Interviewer: What chemical problem does this site pose?

Designer: The target is a bacterial adhesin domain-containing protein, possibly just one domain of it. Its strands expose valines and methionines, bordered by loops with polar groups. A binder has to cover that greasy surface while satisfying any polar atoms it takes away from water. All structures and outcomes here are computed rather than measured, with each effect reflecting how a model judges the predicted interface.

Interviewer: The target sequence is: MNSFQINSLNLTEAGSGTVERCLDSKGQMHVRNQVGKLRIDSETGATEMEVSRGLSDAVYVDVATGNMIHENTVGSIRFRTDSTGTVMEHLL

The starting nanobody is: EVQLVESGGGLVQPGRSLTLSCAASGFTISGQLVGWYRQAPGKQRELVAAIFDDIIIYADSVKGRFTISRDNAKNSIYLQMNSLRPEDTALYYCAAPDSSVPQQYWGQGTQVTVSS

The two are predicted to dock like this:
């Protein structure tokens, strides 16, 4: 995972973020903290930027690699698709 | 139809400066995450800097030396590179996402070589 500096982030936004926990179909636990458009997974170290959001879908970019991730959520199930395929996540 | 064209690379001595430009066509950069990535021979591509609305992200290795900026009227982004070091030698790419499909648009790159 690459280290980054974010010039526009402040502590007030970090304190008001949301936390989401999920278990994916490969057995990996994810704990994702999203503050504004920036999302960080404390289990994997992934840093992602939300670039689009609809009612049931969203698109992120993995900041370190530039790779795009498309997410679709139906109820408590999320599908994450990138260039390597789709992984299912159960939202906890 | 979407194109990203980088320019401004070259051979420079350590400690000197370069400005890279990336001109976009076929889409509007306003409202998009756009950024600079670089790849040295034998290494994986890595983030240099990115800009999305008022959010600016720098790799730790370039913070304080490089500045990303955007000119929406010219549909372009820039990378001001100061205090260049030999480890900054790489092919520099401009990138932007396509939010409709899992696809990132990339330019062909502009070479920056820093050597004494």
């Amino acid at each position: 995972m690459n280290s980054f500096q974010i010039n526009s982030l402040n502590l007030t936004e970090a304190g008001s973020g949301t936390v989401e926990r999920c278990l994916d179909s490969k057995g990996q636990m994810h704990v994702r903290n999203q503050v504004g458009k920036l999302r960080i997974d404390s289990e994997t170290g992934a840093t992602e930027m939300e670039v689009s959001r609809g009612l049931s879908d969203a698109v992120y970019v993995d900041v370190a690699t530039g790779n795009m991730i498309h997410e679709n959520t139906v109820g408590s199930i999320r599908f994450r698709t990138d260039s390597t395929g789709t992984v299912m996540e159960h939202l906890l | 139809e979407v194109q990203l064209v980088e320019s401004g690379g070259g051979l420079v001595q350590p400690g000197r400066s370069l400005t890279l430009s990336c001109a976009a066509s076929g889409f509007t950069i306003s409202g998009q995450l756009v950024g600079w990535y670089r790849q040295a021979p034998g290494k994986q591509r890595e983030l240099v800097a990115a800009i999305f609305d008022d959010i600016i992200i720098y790799a730790d290795s370039v913070k304080g030396r490089f500045t990303i900026s955007r000119d929406n009227a010219k549909n372009s982004i820039y990378l001001q590179m100061n205090s260049l070091r030999p480890e900054d030698t790489a092919l520099y790419y401009c990138a932007a996402p396509d939010s409709s499909v899992p696809q990132q648009y990339w330019g062909q790159g502009t070479q920056v070589t820093v050597s004494s």

Numbering runs sequentially along each chain, without an antibody scheme. How do the two meet?

Designer: The binder's three recognition loops, CDR1 to CDR3, cover target M49, V51, V61 and M68. Its framework residues Y37 and R45 hydrogen-bond to the backbone of target V63 and T65.

Interviewer: One design changes F to V at position 52 in CDR2 and S to Y at position 99 in CDR3. F52 rests against target K37 and M49, while S99 grazes target S52. Is the pair deleterious to binding?

Designer: Yes, it is predicted to be, so the starting design remains the current lead. No reliable pose emerges, leaving no new contacts to interpret, and neither substitution can be blamed alone.

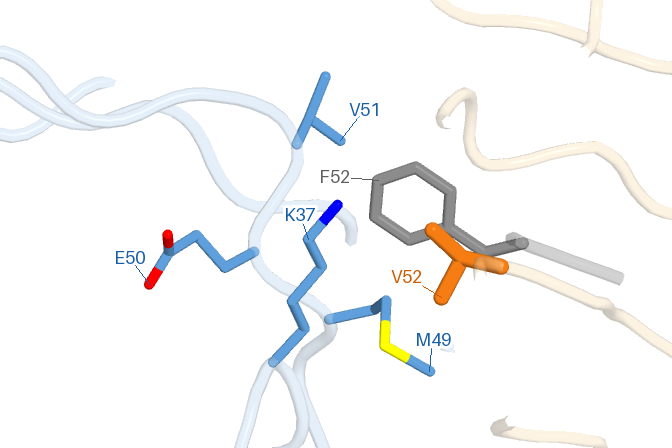
F to V at position 52, with the old side chain gray, the new one orange, and target K37, M49, E50 and V51 blue. Each close-up shows one of several predicted models, with close polar atoms joined by dashes; the discussion ignores those that don't recur across predictions.

Interviewer: Binder Q104, in CDR3, hydrogen-bonds to the backbone of target G66. How would you characterise Q to V at position 104?

Designer: Predicted binding is impaired, and Q104 stays. The binder's placement is again uncertain. Valine may be too short to reach the target usefully from here.

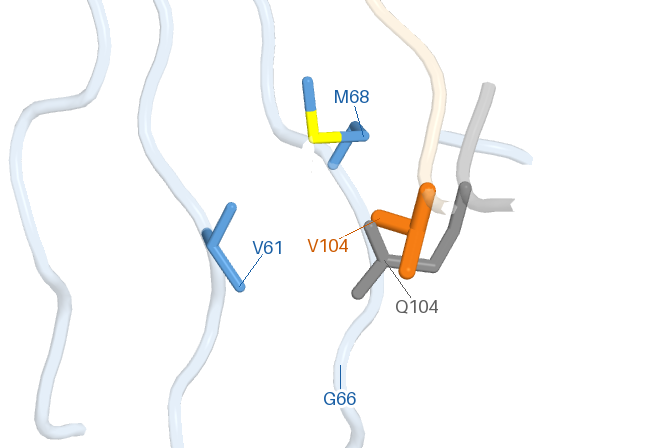
Q to V at position 104, with target V61, G66 and M68.

Interviewer: Return to binder F52, against target K37 and M49. If F to L at position 52 is the only difference, does binding remain the same?

Designer: No, it is predicted to increase, and this becomes the current lead. Leucine keeps both contacts, and binder Q104 now meets target V61. A smaller, more adaptable hydrophobic side chain probably settles here more easily than a ring.

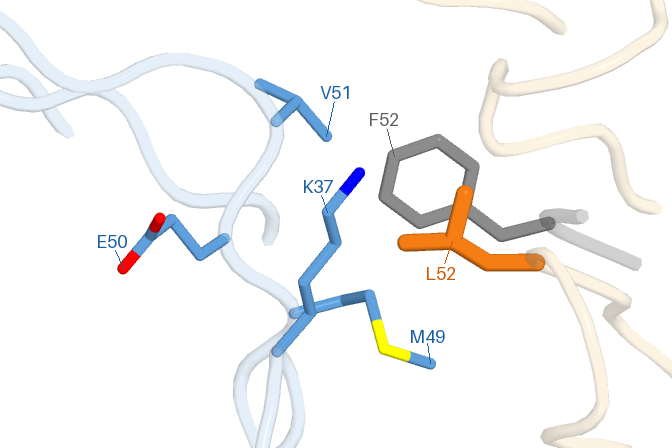
F to L at position 52, with target K37, M49, E50 and V51.

Interviewer: In CDR3, P102 brushes target M68 and H70, while Q104 contacts target V61, M68 and the G66 backbone. Could P to A at position 102 with Q to R at position 104 cost some grip?

Designer: Yes, the modelled grip loosens, and neither is kept. Alanine only brushes H70, while arginine retains glutamine's contacts. A charge beside hydrophobic residues may be costly, as may the loss of proline's rigidity, but the effects cannot be separated.

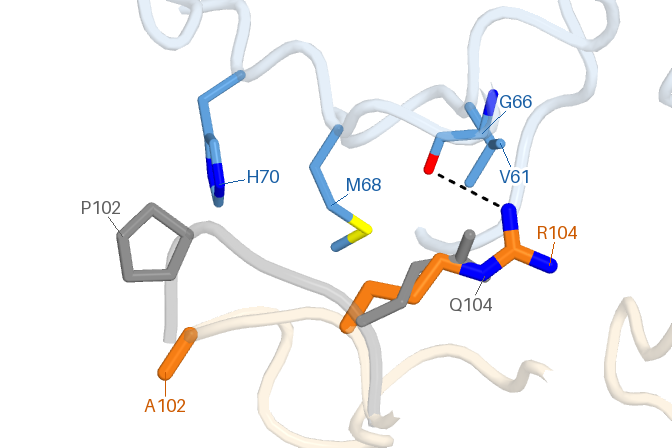
Q to R at position 104 and P to A at position 102, with target V61, G66, M68 and H70.

Interviewer: Binder D54, in CDR2, scarcely reaches target N7. Is D to N at position 54 deleterious?

Designer: Yes, according to the prediction, so D54 stays. Asparagine lies against target N10, while binder Q104 loses target V61. Removing the negative charge may shift the loop, though the contacts offer no clear explanation.

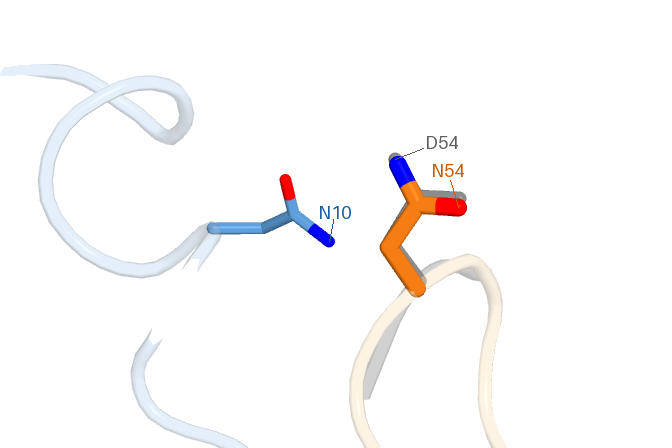
D to N at position 54, with target N10.

Interviewer: Characterise P to V at position 102, where the binder's proline lightly touches target M68 and H70.

Designer: Computed binding is about unchanged, and the current lead keeps proline. Valine makes the same faint contacts. Binder L47 gains a backbone hydrogen bond with target A64, while binder Q104 loses target V61. Position 102 seems peripheral enough to accept either residue.

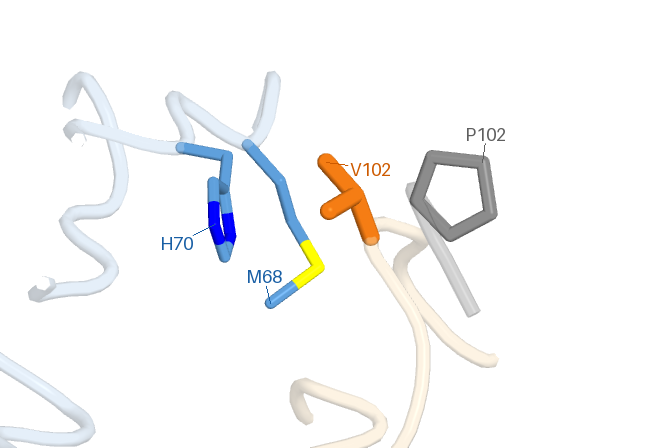
P to V at position 102, with target M68 and H70.

Interviewer: L33 in CDR1 covers target M49, V51 and V61, and P97 in CDR3 covers target V51 and M68. With L to F at position 33 and P to V at position 97, would binding remain the same?

Designer: No, it is expected to increase, and both enter the current lead. F33 contacts target M49 and V61, while V97 spans target V51, V61 and M68. Binder Y37 and L47 gain hydrogen bonds to the backbone of target G66 and A64, and binder D53 meets target K37. Binder Q104 loses its V61 contact and G66 bond. The pair may fit the hydrophobic strands more snugly, but neither earns the credit alone.

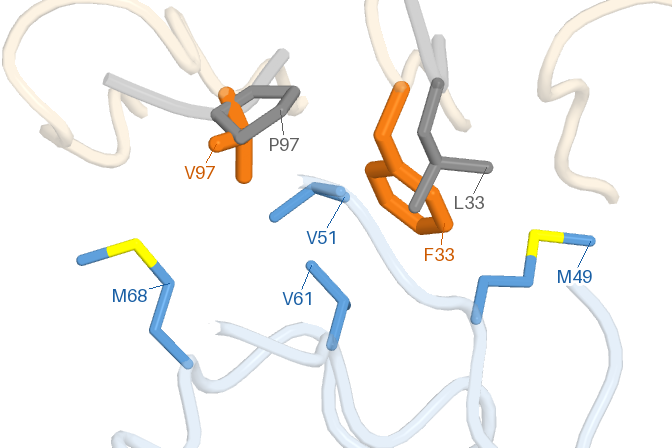
L to F at position 33 and P to V at position 97, with target M49, V51, V61 and M68.

Interviewer: Q103 in CDR3 just skims target M68. Could Q to W at position 103 cost the binder some grip?

Designer: Yes, the predicted grip loosens, so Q103 stays. Tryptophan also only skims M68, and binder Q104 loses a hydrogen bond to that residue's backbone. The large ring apparently disturbs its neighbour without adding useful packing.

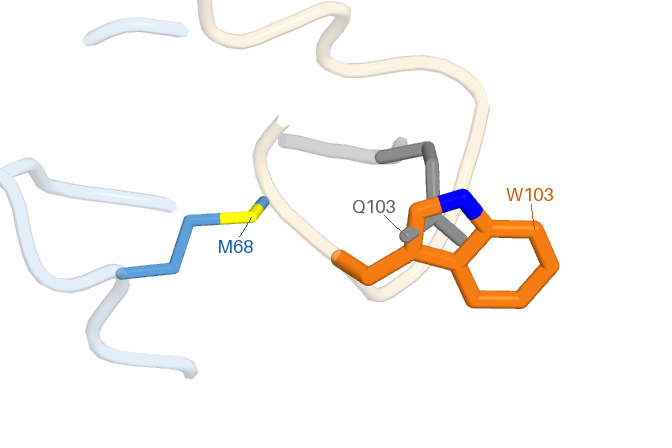
Q to W at position 103, with target M68.

Interviewer: Take V to M at position 34 in CDR1 with A to V at position 50 in CDR2. Neither original residue touches the target consistently. Is this deleterious?

Designer: No, it is predicted to be advantageous, and both are carried forward. M34 still has no steady contact, and V50 grazes target M49 and V63. Binder L47 loses its bond to target A64, and binder D53 and I57 lose packing against target K37 and M49, respectively. These contacts do not explain the gain. Better packing within the nanobody is one possibility.

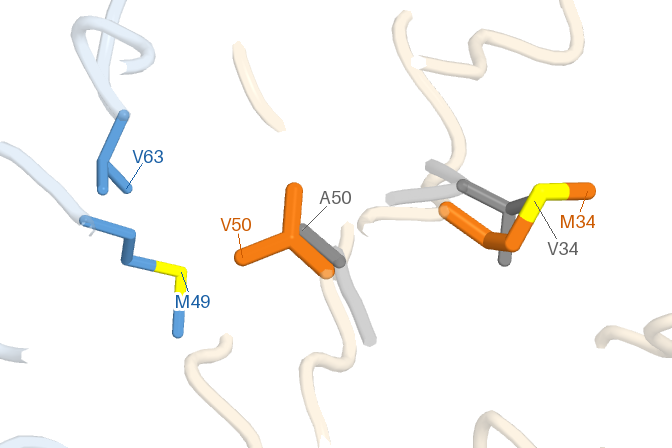
A to V at position 50 and V to M at position 34, with target M49 and V63.

Interviewer: Binder Q104 now lies against target M68 and hydrogen-bonds to its backbone. Characterise Q to M at position 104.

Designer: Modelled binding improves, making this the current lead. Methionine gives up the hydrogen bond but covers target V61 and M68. Binder F33, V50 and D53 pick up target V51, M49 and K37, respectively, while binder V97 loses V61. A long, flexible, uncharged chain seems to suit this patch, which fits the poorer designs containing short valine or charged arginine.

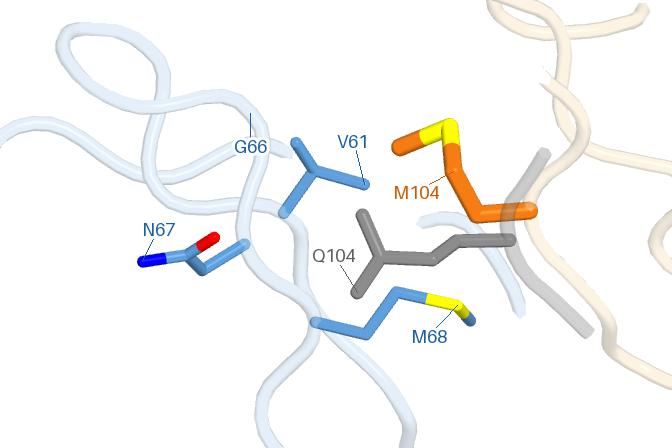
Q to M at position 104, with target V61, G66, N67 and M68.

Interviewer: I55 in CDR2 sits against target L38 and M49. If I to V at position 55 is the only difference, does binding remain the same?

Designer: Yes, roughly, in the prediction, and I55 is retained. Valine keeps M49 but loses L38. Binder I57 also loses target F4, and binder Y58 and K63 lose contacts with target Q5. This edge of the interface appears to tolerate some loosening.

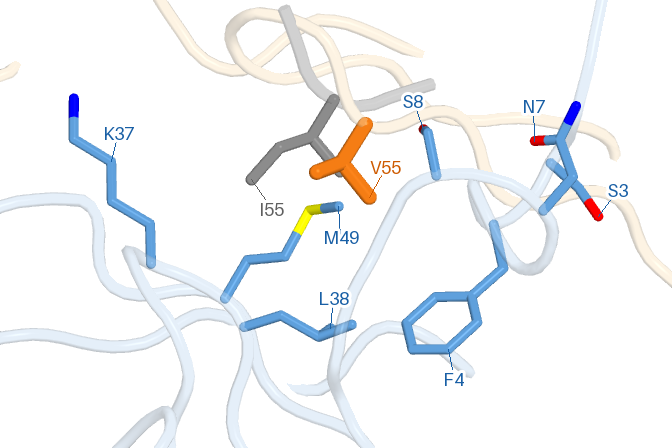
I to V at position 55, with target residues including F4, K37, L38 and M49.

Interviewer: Its CDR2 neighbour I56 makes only glancing contact with target Q5 and N7. Could I to L at position 56 weaken the grip?

Designer: No, the computed grip stays about as before, and the current lead stands. Leucine just brushes N7. With so little contact, the branching of this side chain probably matters little.

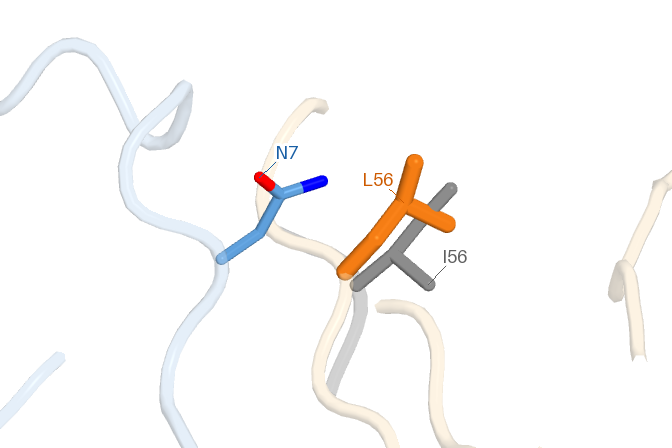
I to L at position 56, with target N7.

Interviewer: Binder S99 in CDR3 grazes target V51 and S52. Is S to Y at position 99 deleterious on its own?

Designer: Yes, predicted binding is far worse, so serine stays. Tyrosine presses against V51, while binder L47 loses target F4. The bulky ring may push the binder out of its preferred seating, although these contact changes hardly explain so large a drop.

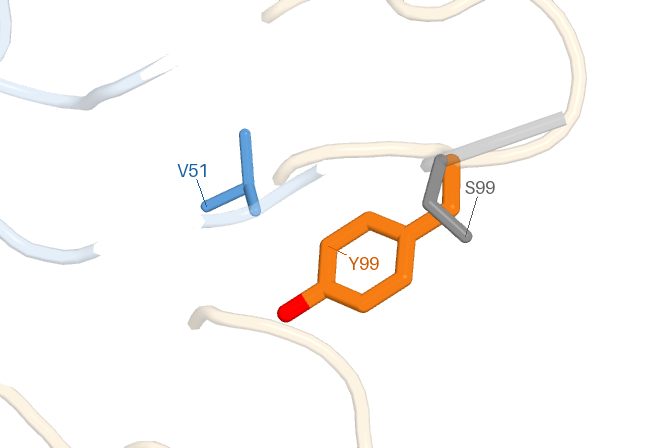
S to Y at position 99, with target V51.

Interviewer: Characterise V to L at position 97, where the CDR3 valine rests on target V51.

Designer: Binding is predicted to be impaired, and V97 stays. Leucine reaches target V51 and M68, and binder I57 gains target L38. However, binder V50 and I55 lose target M49, and binder D53 loses target K37. Extra bulk in CDR3 may compromise the fit of CDR2.

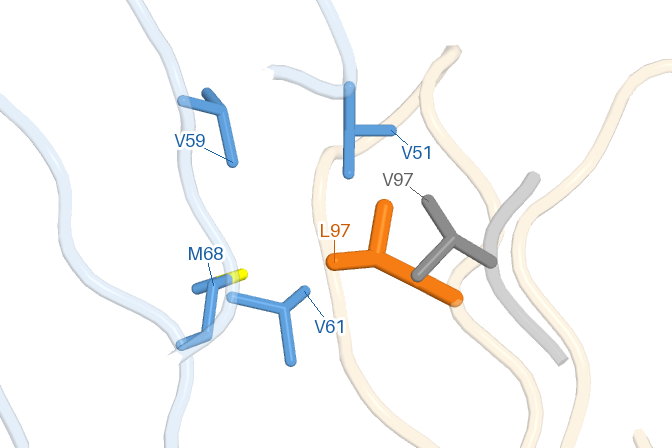
V to L at position 97, with target V51, V59, V61 and M68.

Interviewer: In CDR2, L52 contacts target K37 and M49, and I55 contacts target L38 and M49. With L to G at position 52 and I to V at position 55, would binding remain the same?

Designer: No, it is expected to decrease, and neither is kept. G52 hardly reaches M49, and V55 keeps only M49. Binder V50 loses that methionine, and binder D53 loses its packing and salt bridge with target K37. Since the position 55 substitution is about neutral alone, removing the leucine side chain is the likelier cause.

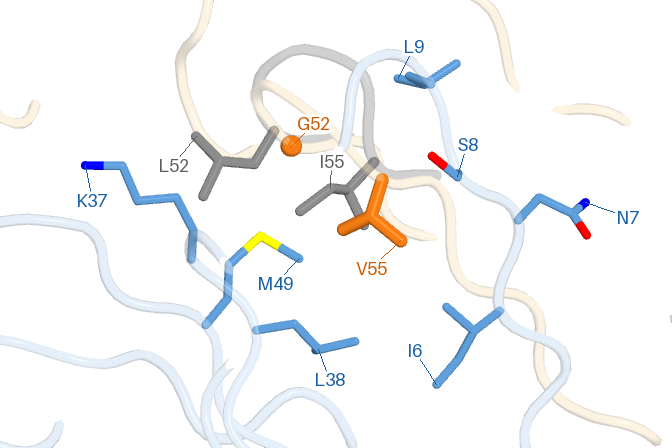
I to V at position 55 and L to G at position 52, with target residues including K37, L38 and M49.

Interviewer: Could L to D at position 52, replacing that same leucine against target K37 and M49, cost some grip?

Designer: Yes, the modelled grip loosens, so leucine stays. Aspartate touches both residues and forms a salt bridge with K37. Yet binder V50 and I57 lose target M49, and binder D53 loses its packing against K37. The salt bridge probably cannot repay the cost of stripping water from a charge beside methionine.

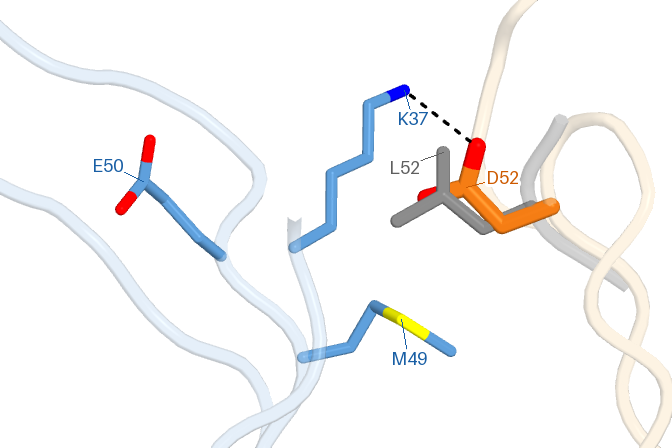
L to D at position 52, with target K37, M49 and E50.

Interviewer: Which design is best overall?

Designer: The one carrying F33, M34, V50, L52, V97 and M104. Its predicted binding is far better than the starting design's, with moderate confidence in the modelled interface. Its sequence is: EVQLVESGGGLVQPGRSLTLSCAASGFTISGQFMGWYRQAPGKQRELVAVILDDIIIYADSVKGRFTISRDNAKNSIYLQMNSLRPEDTALYYCAAVDSSVPQMYWGQGTQVTVSS

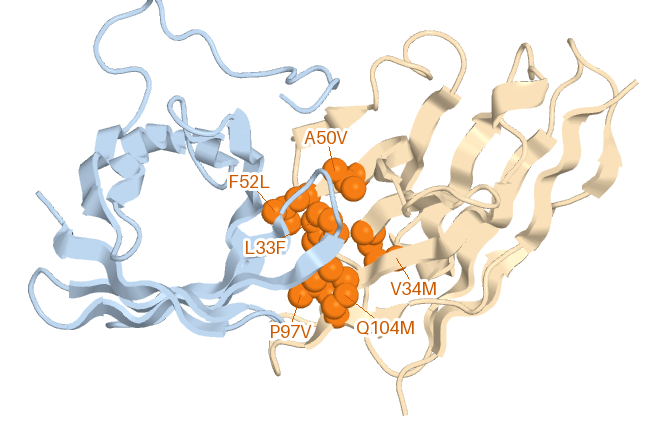
The final complex, with the target pale blue, the binder pale orange, and side chains that differ from the start as orange spheres.

Interviewer: What does this target want from a binder?

Designer: The predictions favor closely fitted hydrophobic cover over target M49, V51, V61 and M68. On the binder, that means a medium aliphatic residue at 52 and a long, flexible, nonpolar one at 104. Aromatic F33 with compact V97 is supported as a pair, as is M34 with V50.

Around that centre, the favored design has binder D53 forming a salt bridge with target K37, and binder L47 and I57 covering target F4 and V63. Binder Y37, R45, Y58 and D60 hydrogen-bond to the target's backbone, while positions 55, 56 and 102 tolerate modest nonpolar replacements.

The predictions argue against large rings at binder positions 99 and 103, leucine at 97, valine at 104, asparagine at 54, and a tiny or acidic residue at 52. They also suggest that a new contact, even a salt bridge, is worth little if it disrupts the packing around target M49.